A lone phenylalanine stood among the acidic and aliphatic side chains of a largely helical site on the target, a type II toxin-antitoxin system RelE/ParE family toxin from Bacteroidota. The binder was a 123-residue nanobody, numbered here sequentially rather than by an antibody scheme. All structures and shifts in binding were computed predictions, not measurements.

Target sequence: MSYTLNVQPEAEEDAALIFDELEEMTPGLGQRFLDALDDLYGYIEQFPFGFQKRYKDYRHGYLRRFPYRVVYLVEGDAIYVYQVRHTRRIEDPEFGP

Starting design: QLQLVESGGGLVQPGGSLRLSCEASGFPIKYSYMGWYRQAPGKQRELVAFILTRYITRYADSVKGRFTISRDNAKNTVYLQMNSLRPEDTAIYYCAKIDKGISLSSPDAYIYWGKGTPVTVSS

Here is the predicted structure of the unmutated complex.
């Protein structure tokens, strides 16, 4: 089964803001974040059910070496990424803990 | 030294397609905000699209669904595929490297420009 990963505008904005923040802290750190995010998206495309459901049908994928997670949903052969947020962020009313 | 060299512009009929290329040298494009801007006669230069990763792209509303930005990191080259071209797309198109991330319209953004490649859409 081939899945298509679709990153939604909010998740794009989240990732861009995180990248900018990390580069401002330490040049090169944002680059490593982007590599980790790309690896996670690749894993989710290959194994969309590899992360458990956390709230309703939303699944949370965790980045290696960075305190961020990706919130996504699988519908048919499509994957929708809605958010990239800090692991310790307070519960989101829409996407859960 | 940082250089951006655009190519692929030309004359095309309305509804036609063009693919612009921008070969970068002096830096790797993989982790840079790269973009295309355009300037029509008598108008200000405007953002057309930018890319940071295959999943972090932005388009001007006027080109959404018709234009696609992409890149080839091995060739250090950024592309703009322009489909369903209209006369109002007529402009000089500039490749850009954009320092200072998310606020691409910010006066604090520092932009390195190519020389531009002209695109004319007319019957």
């Amino acid at each position: 089964m081939s899945y298509t990963l679709n990153v939604q505008p909010e998740a794009e904005e989240d990732a861009a803001l995180i990248f900018d923040e990390l580069e401002e802290m330490t040049p090169g750190l944002g680059q490593r974040f982007l590599d980790a995010l790309d690896d996670l998206y690749g894993y989710i495309e290959q194994f969309p059910f590899g992360f458990q459901k956390r709230y309703k049908d939303y699944r949370h994928g965790y980045l290696r070496r960075f305190p961020y997670r990706v919130v996504y949903l699988v519908e048919g052969d499509a994957i929708y990424v809605y958010q990239v947020r800090h692991t310790r962020r307070i519960e989101d009313p829409e996407f859960g803990p | 030294q940082l250089q951006l060299v655009e190519s692929g512009g030309g004359l095309v009929q309305p509804g036609g397609s063009l693919r612009l290329s921008c070969e970068a040298s002096g830096f790797p494009i993989k982790y840079s905000y790269m973009g295309w801007y355009r300037q029509a006669p008598g108008k200000q230069r405007e953002l057309v699209a930018f890319i940071l990763t295959r999943y972090i792209t932005r388009y001007a509303d006027s080109v959404k669904g018709r234009f696609t930005i992409s890149r080839d990191n091995a060739k250090n080259t950024v592309y703009l595929q322009m489909n369903s071209l209209r006369p109002e797309d007529t402009a000089i198109y500039y490749c850009a490297k954009i320092d200072k991330g998310i606020s691409l319209s910010s006066p604090d953004a520092y932009i390195y420009w190519g020389k531009g490649t002209p695109v004319t859409v007319s019957s």

Initially, binder Y31 in CDR1 hydrogen-bonded to target D35, and binder Y33 lay against that phenylalanine, F19. CDR2 reached from the target's helices to its strand residues L5 and V7, while I102 in CDR3 met target A16, L17 and D20. Each variant altered the working design, the best binder up to that point.

## Variant 1

The variant with Y to F at position 33, I to R at 98 and S to P at 103 showed better predicted binding and became the working design. Without its hydroxyl, binder residue 33 lost a hydrogen bond to target D20 but lay against A16 as well as F19, nonpolar neighbours suited to a phenyl ring. Neither CDR3 change made steady contact, while binder Y55 gained packing against target D38, G42 and E45. No single change could be credited.

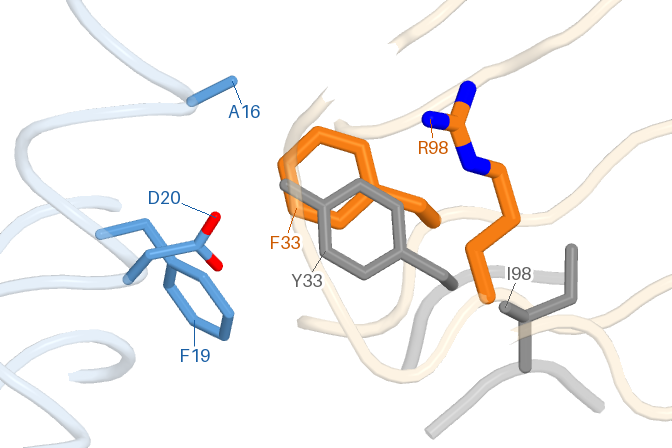
Y to F at 33 and I to R at 98, old side chains gray and new ones orange, with target A16, F19 and D20 in blue. In every panel, a dashed line is a polar contact in that particular model; some don't hold up in repeat predictions, and the text doesn't count them.

## Variant 2

With R to T at position 54 and I to E at 102, predicted affinity fell. Binder R54 had only grazed target D38, whereas I102 had covered target A16 and L17. No reliable pose emerged, but a carboxylate plausibly suited neither that nonpolar patch nor nearby D20.

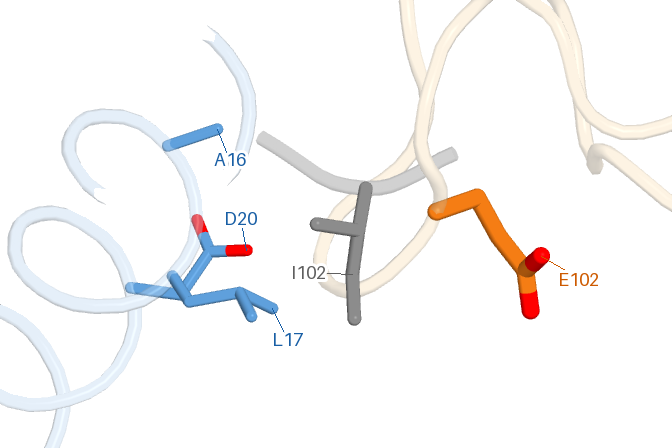
I to E at 102, with target A16, L17 and D20.

## Variant 3

Changing T to V at position 53 and L to V at 104 appeared to leave modelled affinity lower. Position 53 remained peripheral. Binder L104 had spanned target E12, E13 and A16, but valine reached only A16, suggesting that side-chain length mattered.

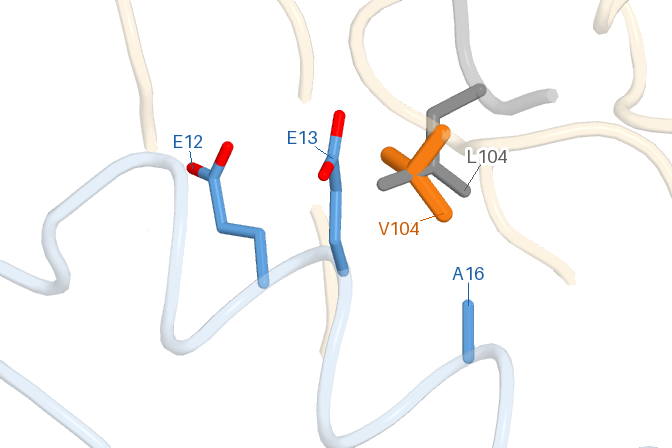
L to V at 104, with target E12, E13 and A16.

## Variant 4

Predicted binding strength with Y to M at position 31 and G to A at 101 was below that of the working design. Binder Y31 had rested on target Q31, L34 and D35, and the G101 backbone had hydrogen-bonded to target D20. An added methyl group may have disturbed that close approach, although the new pose was uncertain.

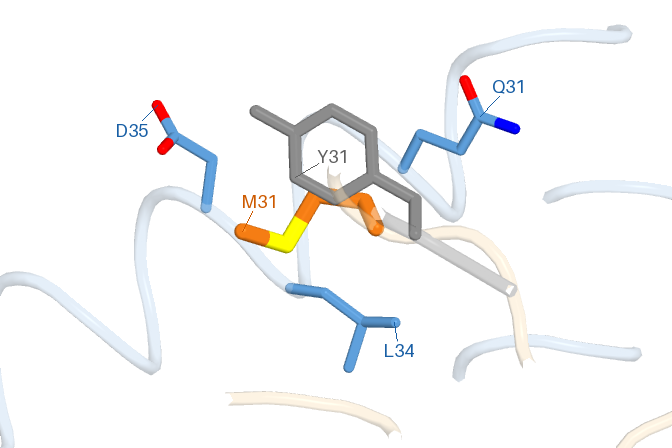
Y to M at 31, with target Q31, L34 and D35.

## Variant 5

In the modelled complex, the variant with Y to F at position 31, K to R at 100 and L to T at 104 bound less favorably. It could not be placed with confidence. Phenylalanine lacked the hydroxyl for bonding to target D35, and threonine had less reach than leucine, but neither effect was isolated.

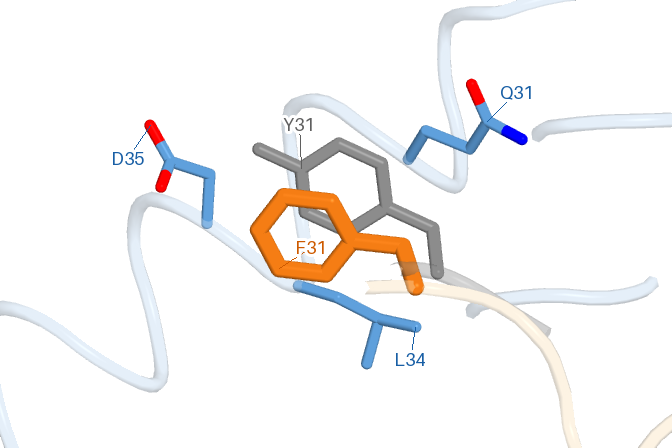
Y to F at 31, with target Q31, L34 and D35.

## Variant 6

The variant with Y to K at position 55 and G to W at 101 showed far poorer predicted binding. Binder Y55 had nestled among target L5, D38, Y41, G42 and E45, hydrogen-bonding to the last. No dependable pose remained; loss of the ring and crowding near target D20 were both possible causes.

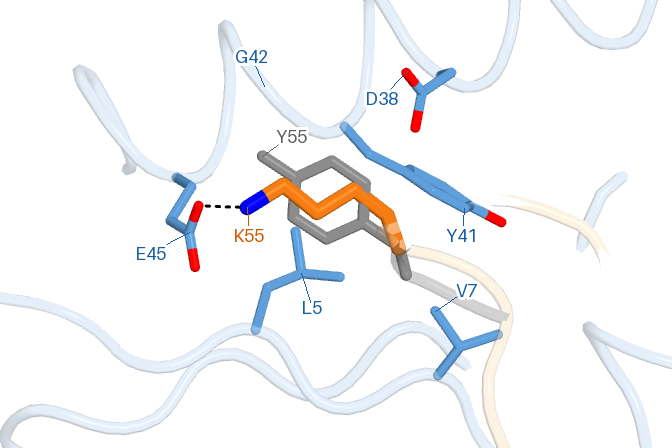
Y to K at 55, with target L5, D38, Y41 and E45.

## Variant 7

With F to G at position 50, L to V at 52 and R to V at 54, computed affinity fell sharply. Binder L52 had leaned on target L34, while F50 and R54 had only brushed the target. The pose was unresolved, but shrinking three side chains may have undermined the shape of CDR2.

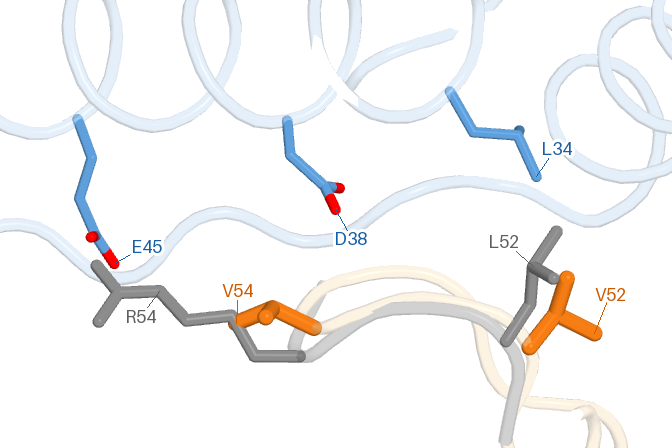
L to V at 52 and R to V at 54, with target L34, D38 and E45.

## Variant 8

Changing K to Y at position 30, Y to L at 55 and L to S at 104 left predicted affinity much lower. Binder K30 had been marginal, but Y55 and L104 had packed broadly against separate parts of the site. Weakening both could explain why no convincing pose was found.

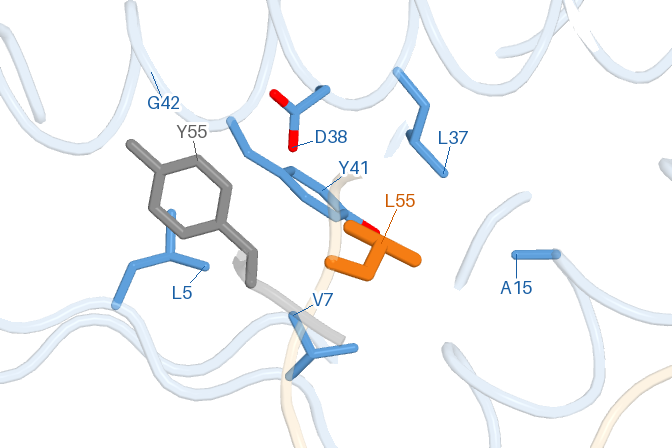
Y to L at 55, laid onto the earlier design's pose, with target L5, V7, D38 and Y41.

## Variant 9

Computed binding strength with I to V at position 29, Y to D at 31 and I to T at 111 was lower than for the working design. Neither isoleucine had steadily touched the target. Aspartate at 31 may have been repelled by target D35, though the pose was too uncertain to tell.

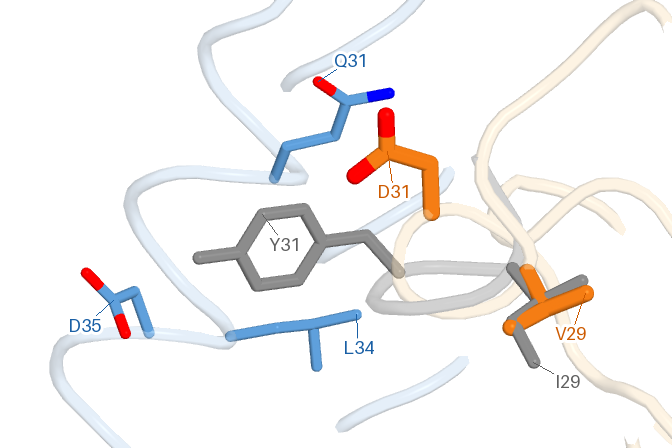
Y to D at 31 and I to V at 29, laid onto the earlier design's pose, with target Q31, L34 and D35.

## Variant 10

The variant with Y to R at position 31, F to W at 33 and G to R at 101 was modelled as binding less favorably. In a shifted pose, binder R31 formed a salt bridge with target D35, and W33 met target F19 and L34. These gains apparently did not offset losses that included the backbone bond from position 101 to target D20 and a salt bridge between binder R58 and target E12.

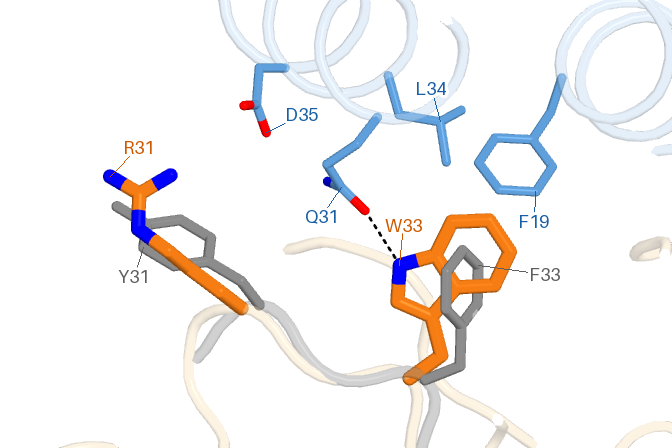
Y to R at 31 and F to W at 33, the old binder laid onto the new pose, with target F19, L34 and D35.

## Variant 11

The variant with T to I at position 57 and S to D at 106 showed better predicted binding, and both changes were kept. Position 57 still only skimmed target E12, and 106 made no lasting contact. Binder R58 gained packing against target P9, but the contacts otherwise left the improvement unexplained.

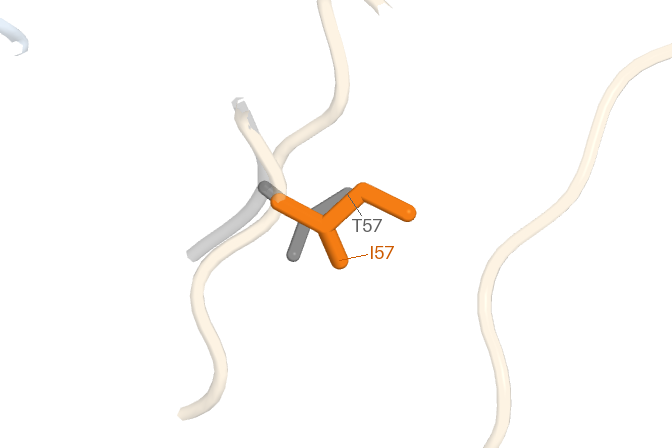
T to I at 57, with no target residue close enough to be drawn.

## Variant 12

With I to V at position 29 and K to R at 100, predicted affinity dropped. Binder K100 had lain against target D20 and formed a salt bridge with E24; arginine, despite its like charge, made only glancing contacts. That loss may have contributed, although an indirect effect from position 29 could not be excluded.

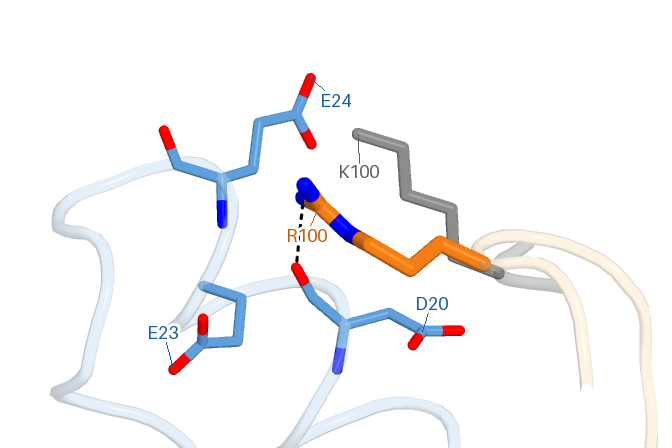
K to R at 100, with target D20, E23 and E24.

## Variant 13

Changing F to S at position 33, Y to H at 55 and L to D at 104 left modelled affinity far lower. The binder adopted a different pose, with D104 paired to target R65. Binder S33 lost target A16, and H55 retained only target L5 and E45. The original placement had probably depended on the nonpolar surface removed.

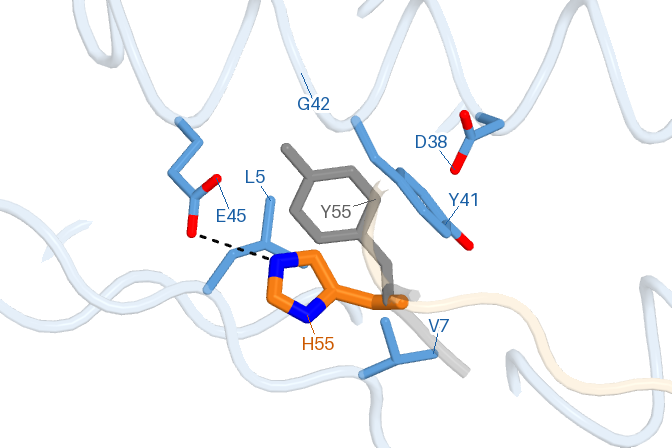
Y to H at 55, with target L5, D38, Y41 and E45.

## Variant 14

Predicted binding strength with R to W at position 98 and K to R at 100 was far below that of the working design. There, binder R98 had come to form a salt bridge with target D20, which tryptophan could not replace. No trustworthy pose resulted, but the milder losses in earlier variants carrying R100 pointed toward position 98.

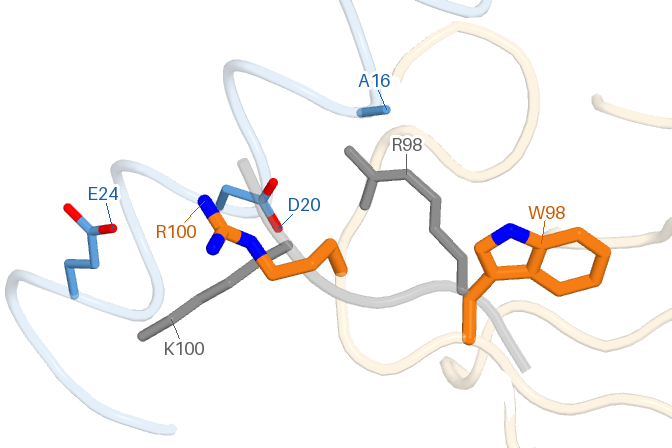
R to W at 98 and K to R at 100, with target A16, D20 and E24.

## Variant 15

In the computed complex, the variant with Y to L at position 31, L to Y at 52 and G to H at 101 bound much less favorably. Binder Y31 and L52 had shared target L34. Larger residues at 52 and 101 may have crowded target L34 and D20, though the binder's placement remained doubtful.

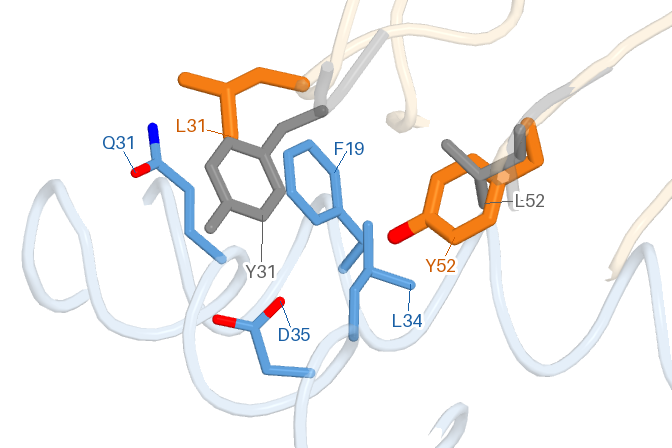
Y to L at 31 and L to Y at 52, laid onto the earlier design's pose, with target F19, L34 and D35.

## Variant 16

The variant with Y to A at position 31, F to W at 33 and R to K at 54 showed much poorer predicted binding. The old residues had supplied, respectively, a hydrogen bond to target D35, packing against A16 and a salt bridge with D38. Without a credible new pose, the loss could not be apportioned.

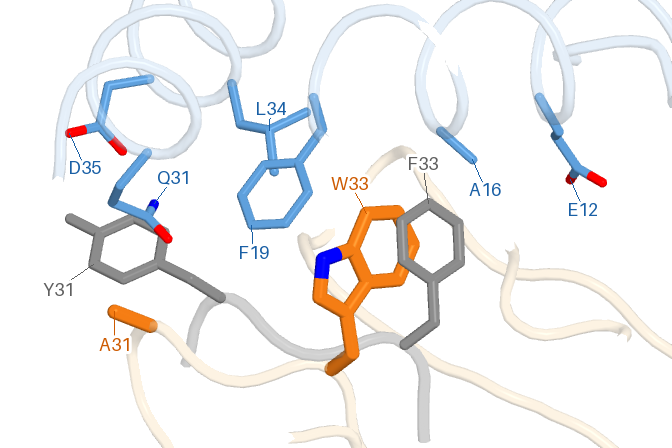
Y to A at 31 and F to W at 33, with target A16, F19, L34 and D35.

## Variant 17

With L to I at position 52, S to D at 105 and I to D at 111, predicted affinity rose, and all three changes entered the working design. Binder I52 preserved the nonpolar contact with target L34, and neither aspartate steadily engaged the acidic site. Binder I102 gained packing against target E13 and L17, so the benefit may have been indirect.

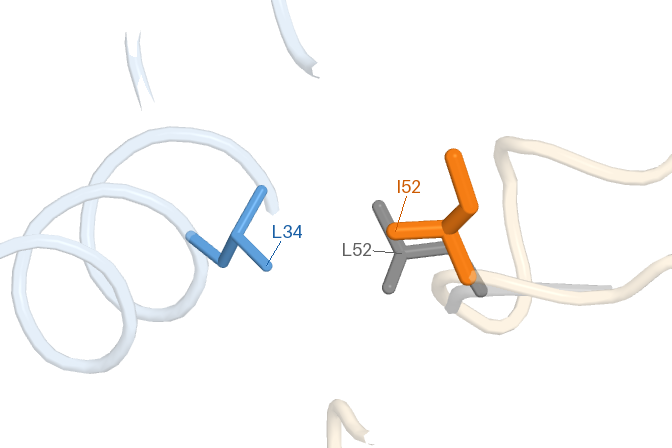
L to I at 52, with target L34.

## Variant 18

Changing Y to T at position 31 and K to R at 100 left modelled affinity about where it was, and neither change was kept. Binder T31 gave up target L34 and D35, and R100 scarcely reached target D20. A new hydrogen bond from binder T53 to target D38 may have compensated. In this design, at least, the tyrosine seemed dispensable.

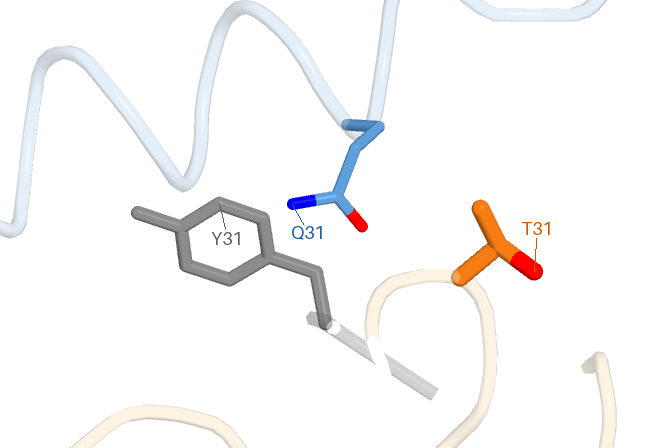
Y to T at 31, the old binder laid onto the new pose, with target Q31.

## Variant 19

Computed binding strength with F to R at position 33, I to F at 102 and L to D at 104 was far lower than for the working design. Binder R33 gained a salt bridge with target D20, but F102 lost target L17 and the backbone bond to D20. Binder D104 disengaged, plausibly repelled by target E12 and E13.

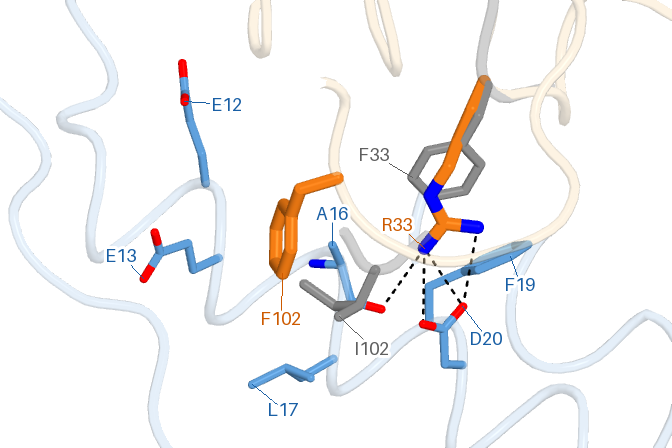
I to F at 102 and F to R at 33, the old binder laid onto the new pose, with target A16, L17, F19 and D20.

## The resulting design

Variant 17 was the best overall, with far better predicted binding than the start. It had acquired F33, I52, I57, R98, P103, D105, D106 and D111.

Final design: QLQLVESGGGLVQPGGSLRLSCEASGFPIKYSFMGWYRQAPGKQRELVAFIITRYIIRYADSVKGRFTISRDNAKNTVYLQMNSLRPEDTAIYYCAKRDKGIPLDDPDAYDYWGKGTPVTVSS

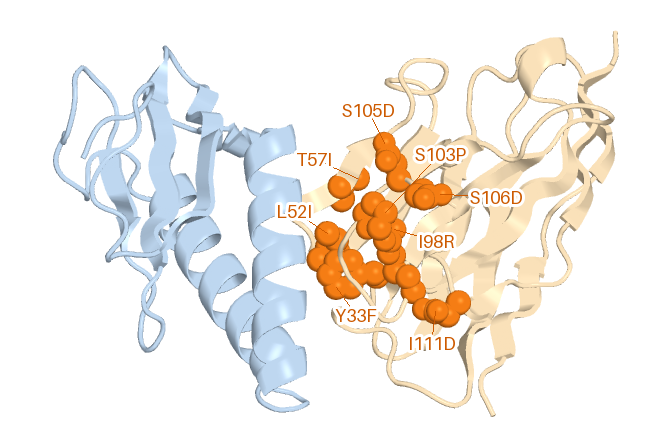
The whole final complex, target pale blue and binder pale orange, with side chains that differ from the start as orange spheres.

Because changes always came in groups, preferences at single positions remained inferences. The predictions favored nonpolar binder side chains fitted to the target's helices: phenylalanine at 33 against A16 and F19, isoleucine or leucine at 52 against L34, and isoleucine at 102 with leucine at 104 over E12, E13, A16 and L17. They also favored tyrosine at 55, which packed broadly around target Y41 and hydrogen-bonded to E45, with binder I56 alongside.

For the acidic residues, the favored partners were binder R54 for target D38, binder R58 for target E12, and binder K100 and the backbone of G101 and I102 for target D20, with arginine retained at 98. Binder Y31 bonded to target D35, although threonine was tolerated there once. The predictions disfavored combinations that enlarged G101, shortened L104, replaced Y55, or put acidic side chains at 31, 102 or 104, and a new salt bridge did not rescue variants that gave up established packing.